Mutating an antibody against a recombinase-like domain

The target was a recombinase-like domain-containing protein from Enterobacterales, possibly a single domain of it: MIWQTRARVPDGFETSLVAALEEIFEQGAEELEQIVSALNQRRLFDRSGQPWNEATFREFLHVNGF

The starting binder was an antibody Fv: VH: QVQLVQSGAEVKKPGSSVKVSCKASGGTLSNHLVSWVRQAPGQGLEWMGWIRVSRGNTNYAQKFQGRVIITADESSNTAYMELNSLKSEDTAVYYCAKNGGPGPTLPSLFLAGVYDIWGQGTMVTVSS VL: DIVLTQTPLSLPVSLGDQASISCRSSQSVDPEDILTFPHWYLQKPGQSPKLLIYKISDRFSGVPDRFSGSGSGTDFTLKISRVEAEDLGVYFCSQSYVYRRVTFGAGTKLELK

Here is the predicted structure of the unmutated complex.
């Protein structure tokens, strides 16, 4: 399966976000509201430094190829 | 190319336990989930649970909670599924499968439930 | 839990026919929701399941373009434009939650008339 390209290297923001999301999912989050709330509680805000909401998190994932 | 090779067929008596192995070659399991799925003869697929190999944490389907133990040995690149208190209804082919998550990227994280590589299956027969 | 209902359970065809397999989810999948998506697997006789389609319509590497997936809401479809002998077997739809559990439909057996 070819899911990823070796030409793209994640930056520190993406690395931190992915690590946090793994923990959030393992803790049982199943809804976007729970994910966004957990990210904001950890102060892992978007690239502009703003707290997430469901719309901004969806848009971020779409822009990053999801 | 990653391949998953499972241990051989087993015949078990009711009340006993079985432990099936799933060894990867051609790549590491360390950054992945390994899931176990079973299929009774003539039946569909039934998800049992997963393990995150690098951390050893697991998630089990409610039906198997308390009877299934999924483990992994990162150094041998091998995952295991143990099913206890076997009943005749547990007669099935047991598959291990690798999914795309968890990974270092957002796409692979959100596709963790997609199984790209499957083991060949292990027939477990439970009979008196 | 999400229940996936496949229809038909058995689909007799002649080679060269178009085939259409339906999967209905008990819970609506919002096209804007990135957390859950249906997928399709083929299990040929005596073999392990193999991934065909993920995220509703994306073909996995090496899957011929005669396979296509579509759908939204609760209703999802796998189509085979011209059935070949190698396509025979049992098709499963699946729906996954991110990093959590996976459910499967009961399967649709594609077989010769």
């Amino acid at each position: 399966m070819i899911w990823q390209t070796r030409a793209r290297v994640p930056d520190g923001f993406e690395t931190s976000l992915v690590a946090a999301l793994e923990e959030i999912f393992e803790q049982g989050a199943e809804e976007l509201e729970q994910i966004v709330s957990a990210l904001n509680q950890r102060r892992l805000f978007d690239r502009s430094g703003q707290p997430w909401n469901e719309a901004t998190f969806r848009e971020f994932l779409h822009v990053n190829g999801f | 190319q990653v391949q998953l090779v499972q241990s051989g067929a087993e015949v078990k008596k009711p009340g006993s336990s079985v432990k099936v192995s799933c060894k990867a070659s051609g790549g590491t399991l360390s950054n992945h989930l390994v899931s176990w799925v079973r299929q009774a003869p003539g039946q569909g697929l039934e998800w049992m649970g997963w393990i995150r190999v690098s951390r050893g944490n697991t998630n089990y389907a409610q039906k198997f909670q308390g009877r299934v133990i999924i483990t992994a040995d990162e150094s041998s690149n091998t995952a295991y599924m143990e099913l206890n208190s076997l009943k005749s209804e547990d007669t099935a082919v047991y598959y291990c499968a690798k999914n795309g998550g968890p990974g270092p990227t957002l796409p692979s994280l959100f596709l963790a439930g997609v199984y790209d590589i499957w083991g060949q299956g292990t027939m477990v027969t439970v009979s008196s | 839990d999400i229940v996936l209902t496949q229809t038909p359970l058995s689909l007799p065809v002649s080679l060269g026919d178009q085939a259409s397999i339906s999967c209905r989810s008990s819970q609506s999948v919002d096209p804007e929701d990135i957390l859950t998506f249906p997928h399709w697997y083929l299990q040929k006789p005596g073999q392990s399941p193999k991934l065909l389609i993920y995220k509703i319509s994306d073909r996995f590497s090496g899957v011929p373009d005669r396979f296509s997936g579509s759908g939204s809401g609760t209703d999802f479809t796998l189509k085979i434009s011209r059935v070949e002998a190698e396509d025979l077997g049992v098709y499963f739809c699946s729906q996954s939650y991110v990093y959590r559990r996976v459910t499967f439909g009961a399967g649709t057996k594609l077989e010769l008339k």

Residues are numbered sequentially along each chain. The site combined a hydrophobic patch, including target L21, F25, L61 and F66, with an acidic edge at E22, E26 and E30. Initially, CDR-H3 and CDR-L1 covered the patch, while arginines from CDR-H2 and CDR-L3 met the glutamates. All structures and outcomes were computed, not measured. Each mutant was compared with the parent sequence, meaning the best design up to that point.

Heavy-chain A112G with light-chain V98R was predicted to weaken the interaction, though no reliable pose emerged. A112 had made no stable contact, while V98 had rested against target F25. Arginine may have suited that aromatic neighbour poorly, or glycine may have loosened CDR-H3.

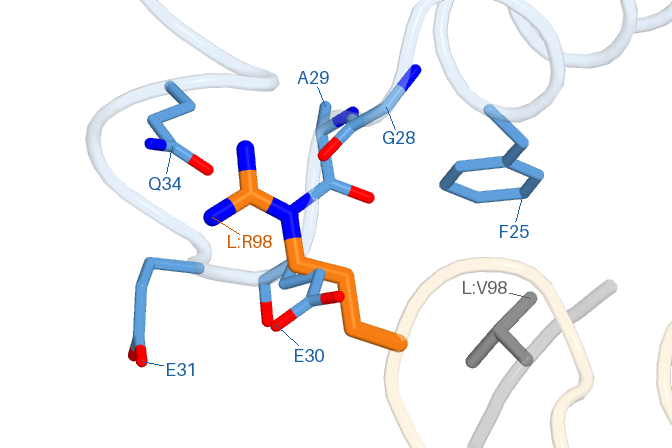
Light-chain V98R, overlaid on the parent pose near target F25 and E30, with the old side chain gray, the new orange and the target blue. Here and below, any dashes link polar atoms that lie close in one sampled model; the description keeps to bonds found in a majority of the models.

With heavy-chain F110P and light-chain L35F, predicted affinity increased. P110 retained only target F66 from the broad hydrophobic patch that phenylalanine had covered, while F35 kept leucine's contacts with E31, L32 and I35. Elsewhere in CDR-H3, P104 and T105 reached target P10, and L106 gained a backbone hydrogen bond to E14. Proline may have reshaped the loop, but neither mutation was tested alone. This mutant became the parent sequence.

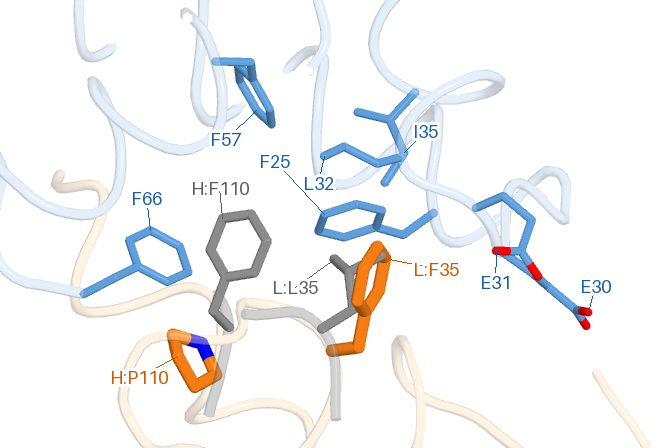
Light-chain L35F and heavy-chain F110P near target F25, L32, I35 and F66.

Modelled binding of the light-chain R100Y mutant was impaired. This CDR-L3 arginine had hydrogen-bonded to the target F25 backbone and touched G28. Tyrosine lay against F25 and E26 without that bond, and light-chain Y97 lost its hold on E30. A flexible, positive hydrogen-bond donor seemed better suited to this acidic edge.

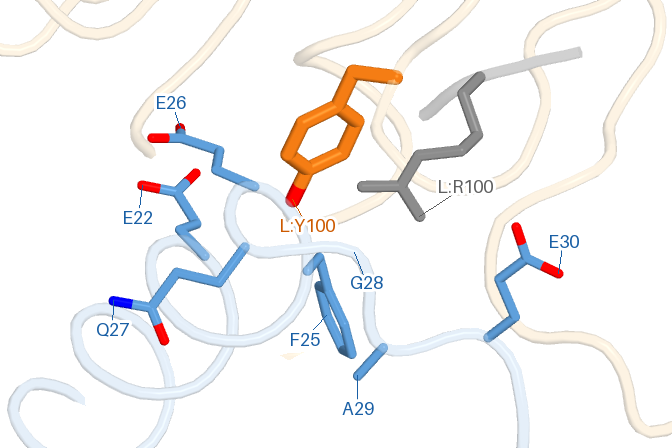
Light-chain R100Y near target F25, E26 and G28.

Once heavy-chain P104Y and light-chain R101H were made, the computed interaction was undermined. Tyrosine gave up proline's contact with target P10 and only grazed V18. Histidine, shorter than arginine and mostly uncharged, lost the salt bridge to E30. Either loss could have mattered.

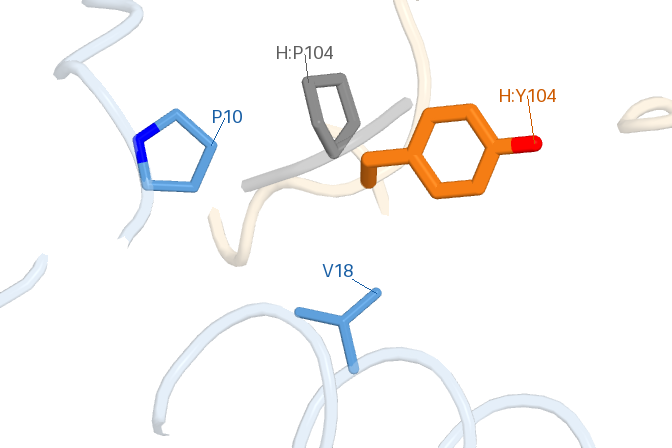
Heavy-chain P104Y near target P10 and V18.

Light-chain S61R/V98A was predicted to be affinity-reducing. R61 reached target M1, where serine had brushed I2, and A98 still touched F25. Alanine probably covered that ring less fully, and light-chain R100 lost its hydrogen bond to the F25 backbone.

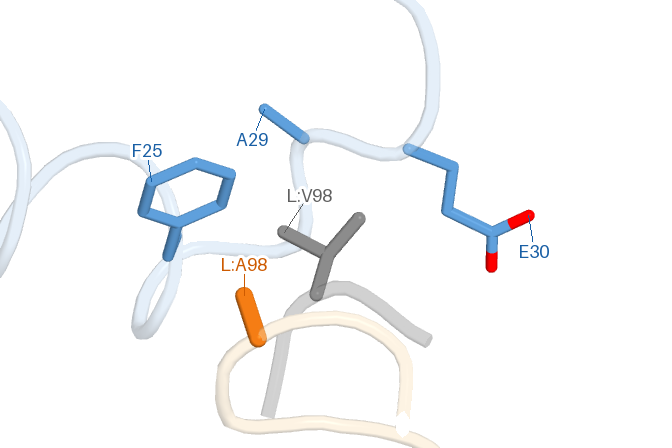
Light-chain V98A near target F25.

Relative to the parent sequence, light-chain D33N/Y99P weakened the modelled interaction. N33 added only a glancing contact with target R58. P99 kept F25 but lost tyrosine's contact with E26, and R100 again lost its backbone bond. Proline may have distorted CDR-L3.

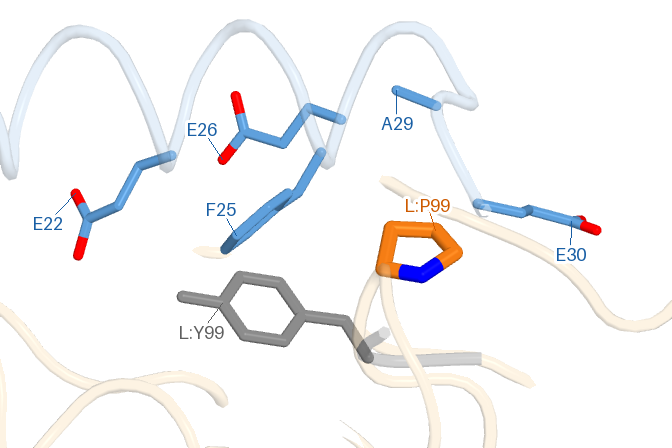
Light-chain Y99P near target F25 and E26.

With heavy-chain I117Y and light-chain I34F, expected affinity decreased. Y117 only just reached target M1, and F34 met L61 and F66 as isoleucine had. The larger rings found little new surface, while light-chain R100 exchanged its F25 hydrogen bond for contact with E30.

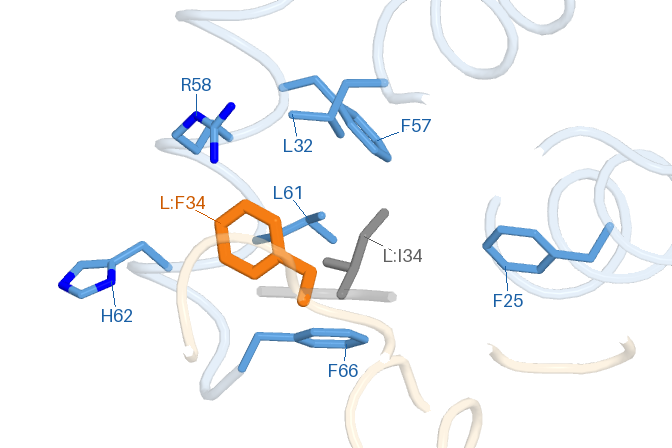
Light-chain I34F near target L61 and F66.

Predicted binding of the heavy-chain R52N/I117N mutant was impaired. Position 117 made no lasting contact either way. In CDR-H2, N52 replaced a salt bridge to target E26 with a neutral hydrogen bond, and light-chain R101 lost its bridge to E30. Poorer charge pairing was a plausible cause.

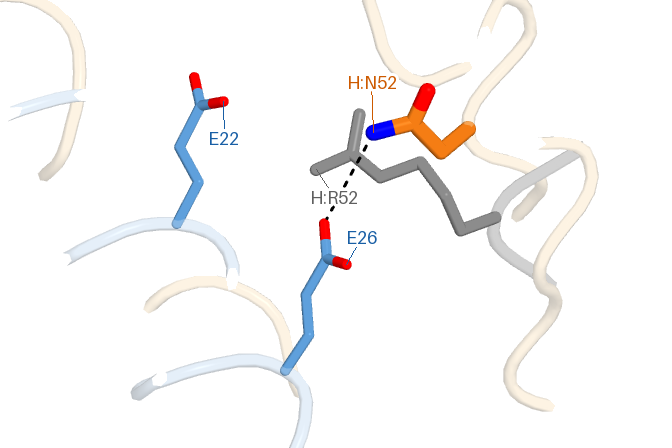
Heavy-chain R52N near target E22 and E26.

Once heavy-chain T105V and light-chain Y99I were made, the computed interaction was severely undermined, with no dependable pose to inspect. T105 had lain against target R8, P10 and E14, and Y99 against F25 and E26. Both mutations removed a hydroxyl beside charged residues, which may have been costly.

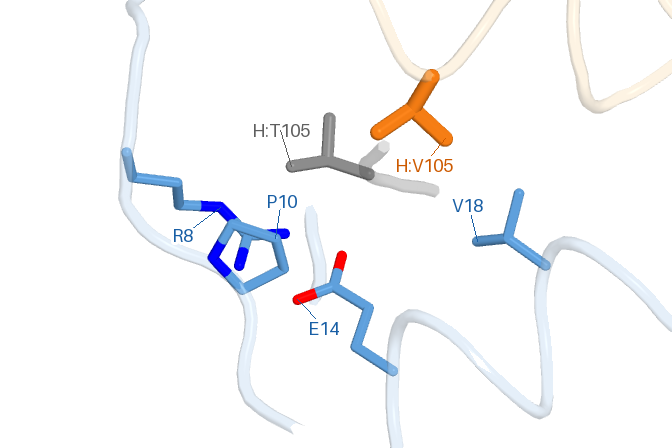
Heavy-chain T105V, overlaid on the parent pose near target R8, P10 and E14.

Heavy-chain T105D with light-chain D58N was predicted to be strongly affinity-reducing, again without a trustworthy pose. D58 had touched target Q4. Aspartate at 105 might have been repelled by E14, but since valine had also fared badly, threonine's small, neutral, polar character may have mattered more generally. Neither substitution was isolated.

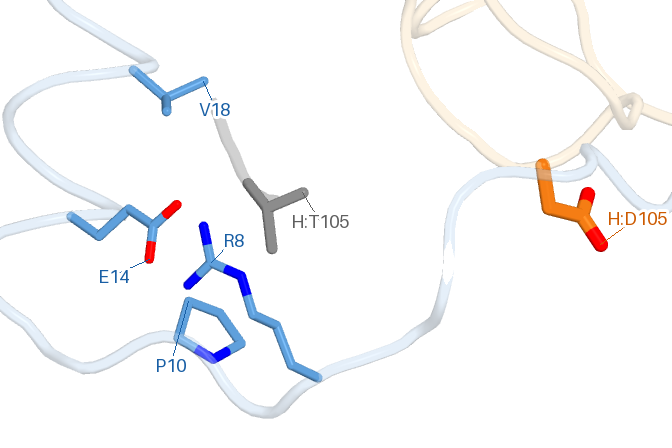
Heavy-chain T105D, overlaid on the parent pose near target R8, P10 and E14.

Heavy-chain P102S with light-chain Y97F strengthened the modelled interaction. Serine lost proline's faint contact with target E22, and F97 stayed against E30 without tyrosine's hydrogen bond to its backbone. The gains came elsewhere: heavy-chain R55 formed a salt bridge to E22, and light-chain R100 settled against E30. The loops may have shifted toward the acidic edge. Both mutations entered the parent sequence.

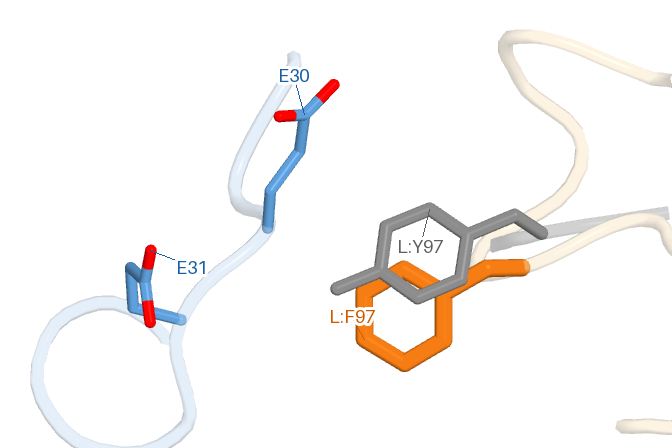
Light-chain Y97F near target E30 and E31.

With heavy-chain P107L, predicted affinity fell sharply. Leucine kept proline's contact with target G65 and added R6, but heavy-chain R55 lost its bridge to E22. These small changes hardly explained so large a drop, and proline may have been holding CDR-H3 in shape.

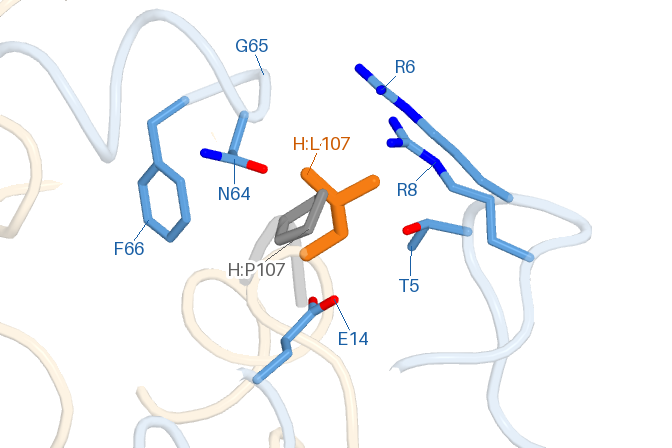
Heavy-chain P107L near target R6 and G65.

Computed binding was impaired in the mutant carrying heavy-chain P104L and light-chain V98Y. Leucine only skimmed target P10 and V18. Y98 kept F25 and hydrogen-bonded to E22, but both it and light-chain R100 lost contact with E30, and heavy-chain W50 left E26. The extra bulk may have disturbed the neighbouring fit.

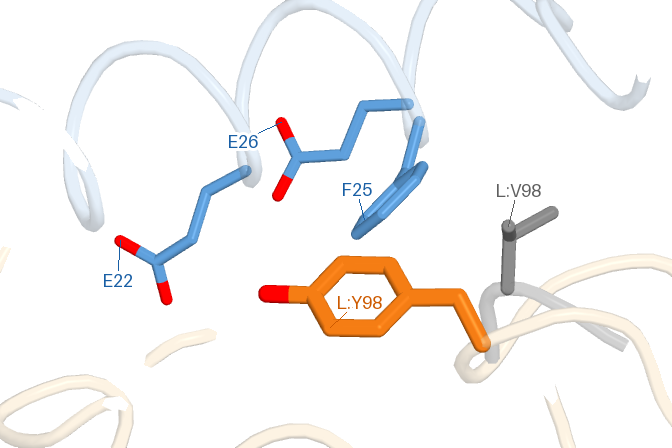
Light-chain V98Y near target E22, F25 and E26, with the parent overlaid on the mutant pose.

Once heavy-chain L106I was made, the predicted interaction was strengthened. Isoleucine kept the backbone hydrogen bond to target E14 and the contacts with V18, F60 and N64, while extending to L61 and F66 and fitting closer to E14. Its neighbours T105 and P107 gained contact with target E14 and T5, respectively. Branching nearer the backbone apparently fitted this hydrophobic pocket better, and the mutant became the parent sequence.

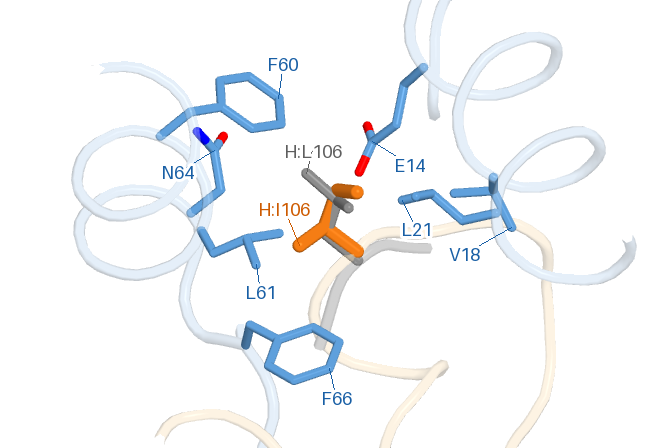
Heavy-chain L106I among target V18, F60, L61 and F66.

Heavy-chain A112G with light-chain F35I was predicted to be strongly affinity-reducing, and gave no reliable pose. By then F35 spanned target F25, L32, I35, L61 and F66, a surface that isoleucine probably could not cover. However, A112G had also appeared in an earlier mutant without a reliable pose, so it remained a suspect.

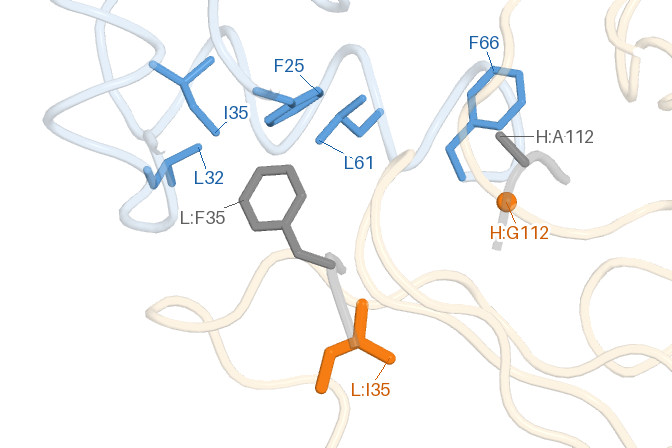
Light-chain F35I and heavy-chain A112G with target F25, L32, I35, L61 and F66.

Heavy-chain G101E with light-chain R101K left the modelled interaction about as strong as before. Glutamate, like glycine, scarcely met target W3. Lysine preserved the salt bridge to E30, suggesting that either positive side chain could serve. The parent sequence was retained.

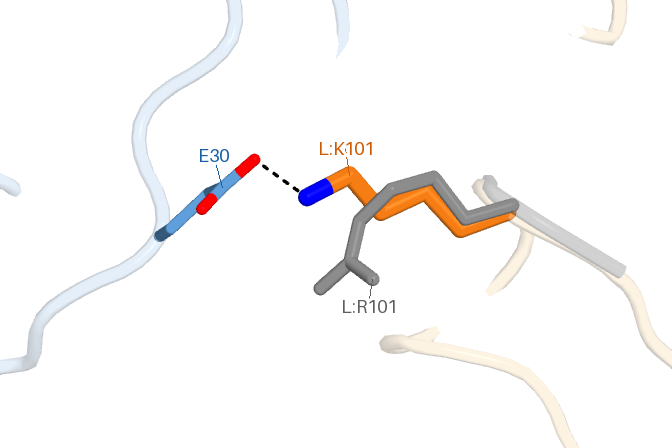
Light-chain R101K near target E30.

With heavy-chain P110R and light-chain S61R, expected affinity decreased. R110 still touched target F66, and R61, like serine, only brushed I2. However, heavy-chain P107 lost target T5 and G65, and L109 lost E22, suggesting that CDR-H3 had shifted.

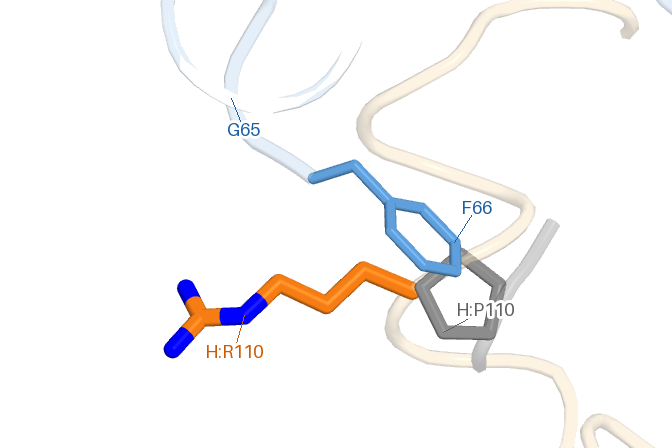
Heavy-chain P110R near target G65 and F66.

Predicted binding of the heavy-chain P110E mutant was impaired. Glutamate kept target F66 and added G65. Despite some gains elsewhere, heavy-chain I106 lost F66, P107 lost T5 and L109 lost V18. Both charged replacements thus disturbed the loop's contacts, consistent with a structural role for proline.

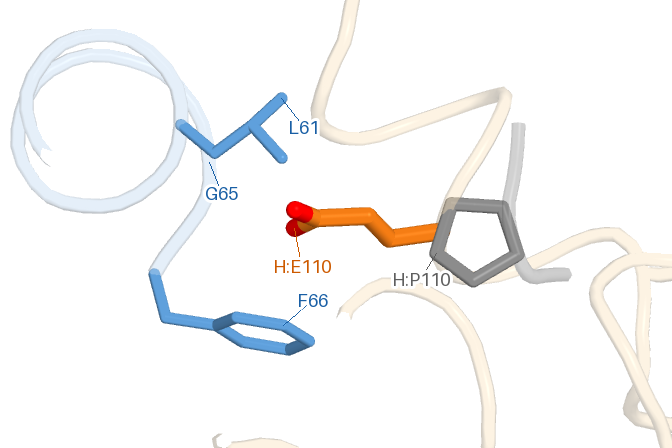
Heavy-chain P110E near target G65 and F66.

The best design carried heavy-chain P102S/L106I/F110P and light-chain L35F/Y97F. It had a confidently modelled interface and was predicted to bind far better than the starting antibody.

Its sequence was: VH: QVQLVQSGAEVKKPGSSVKVSCKASGGTLSNHLVSWVRQAPGQGLEWMGWIRVSRGNTNYAQKFQGRVIITADESSNTAYMELNSLKSEDTAVYYCAKNGGSGPTIPSLPLAGVYDIWGQGTMVTVSS VL: DIVLTQTPLSLPVSLGDQASISCRSSQSVDPEDIFTFPHWYLQKPGQSPKLLIYKISDRFSGVPDRFSGSGSGTDFTLKISRVEAEDLGVYFCSQSFVYRRVTFGAGTKLELK

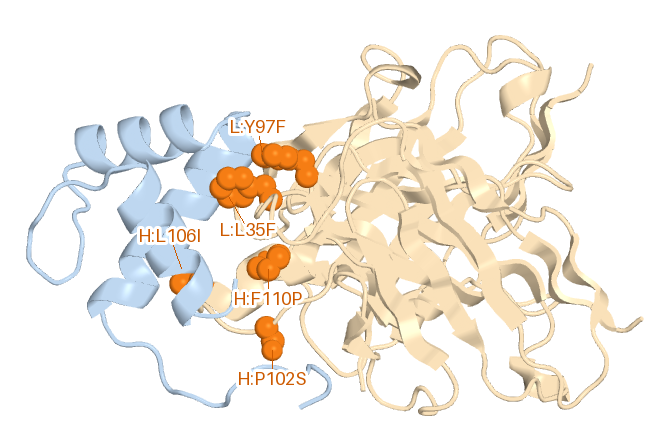
The final complex, with the target pale blue, the binder pale orange and side chains that differ from the start as orange spheres.

Overall, the predictions favored close hydrophobic coverage of the target's patch, with isoleucine at heavy-chain 106, phenylalanine at light-chain 35 and valine at light-chain 98. Prolines at heavy-chain 104, 107 and 110 and threonine at 105 appeared to keep CDR-H3 seated. The acidic edge was best met by positive side chains: heavy-chain R52 and R55 for target E22 and E26, and light-chain R100 plus arginine or lysine at 101 for E30. Light-chain Y99 offered a ring for F25 and a hydrogen bond for E26. The support was firmest at heavy-chain 106, 107 and 110 and light-chain 100, where mutations were tested singly. The predictions argued against removing those positive charges, replacing those prolines, or adding bulk merely to reach another residue.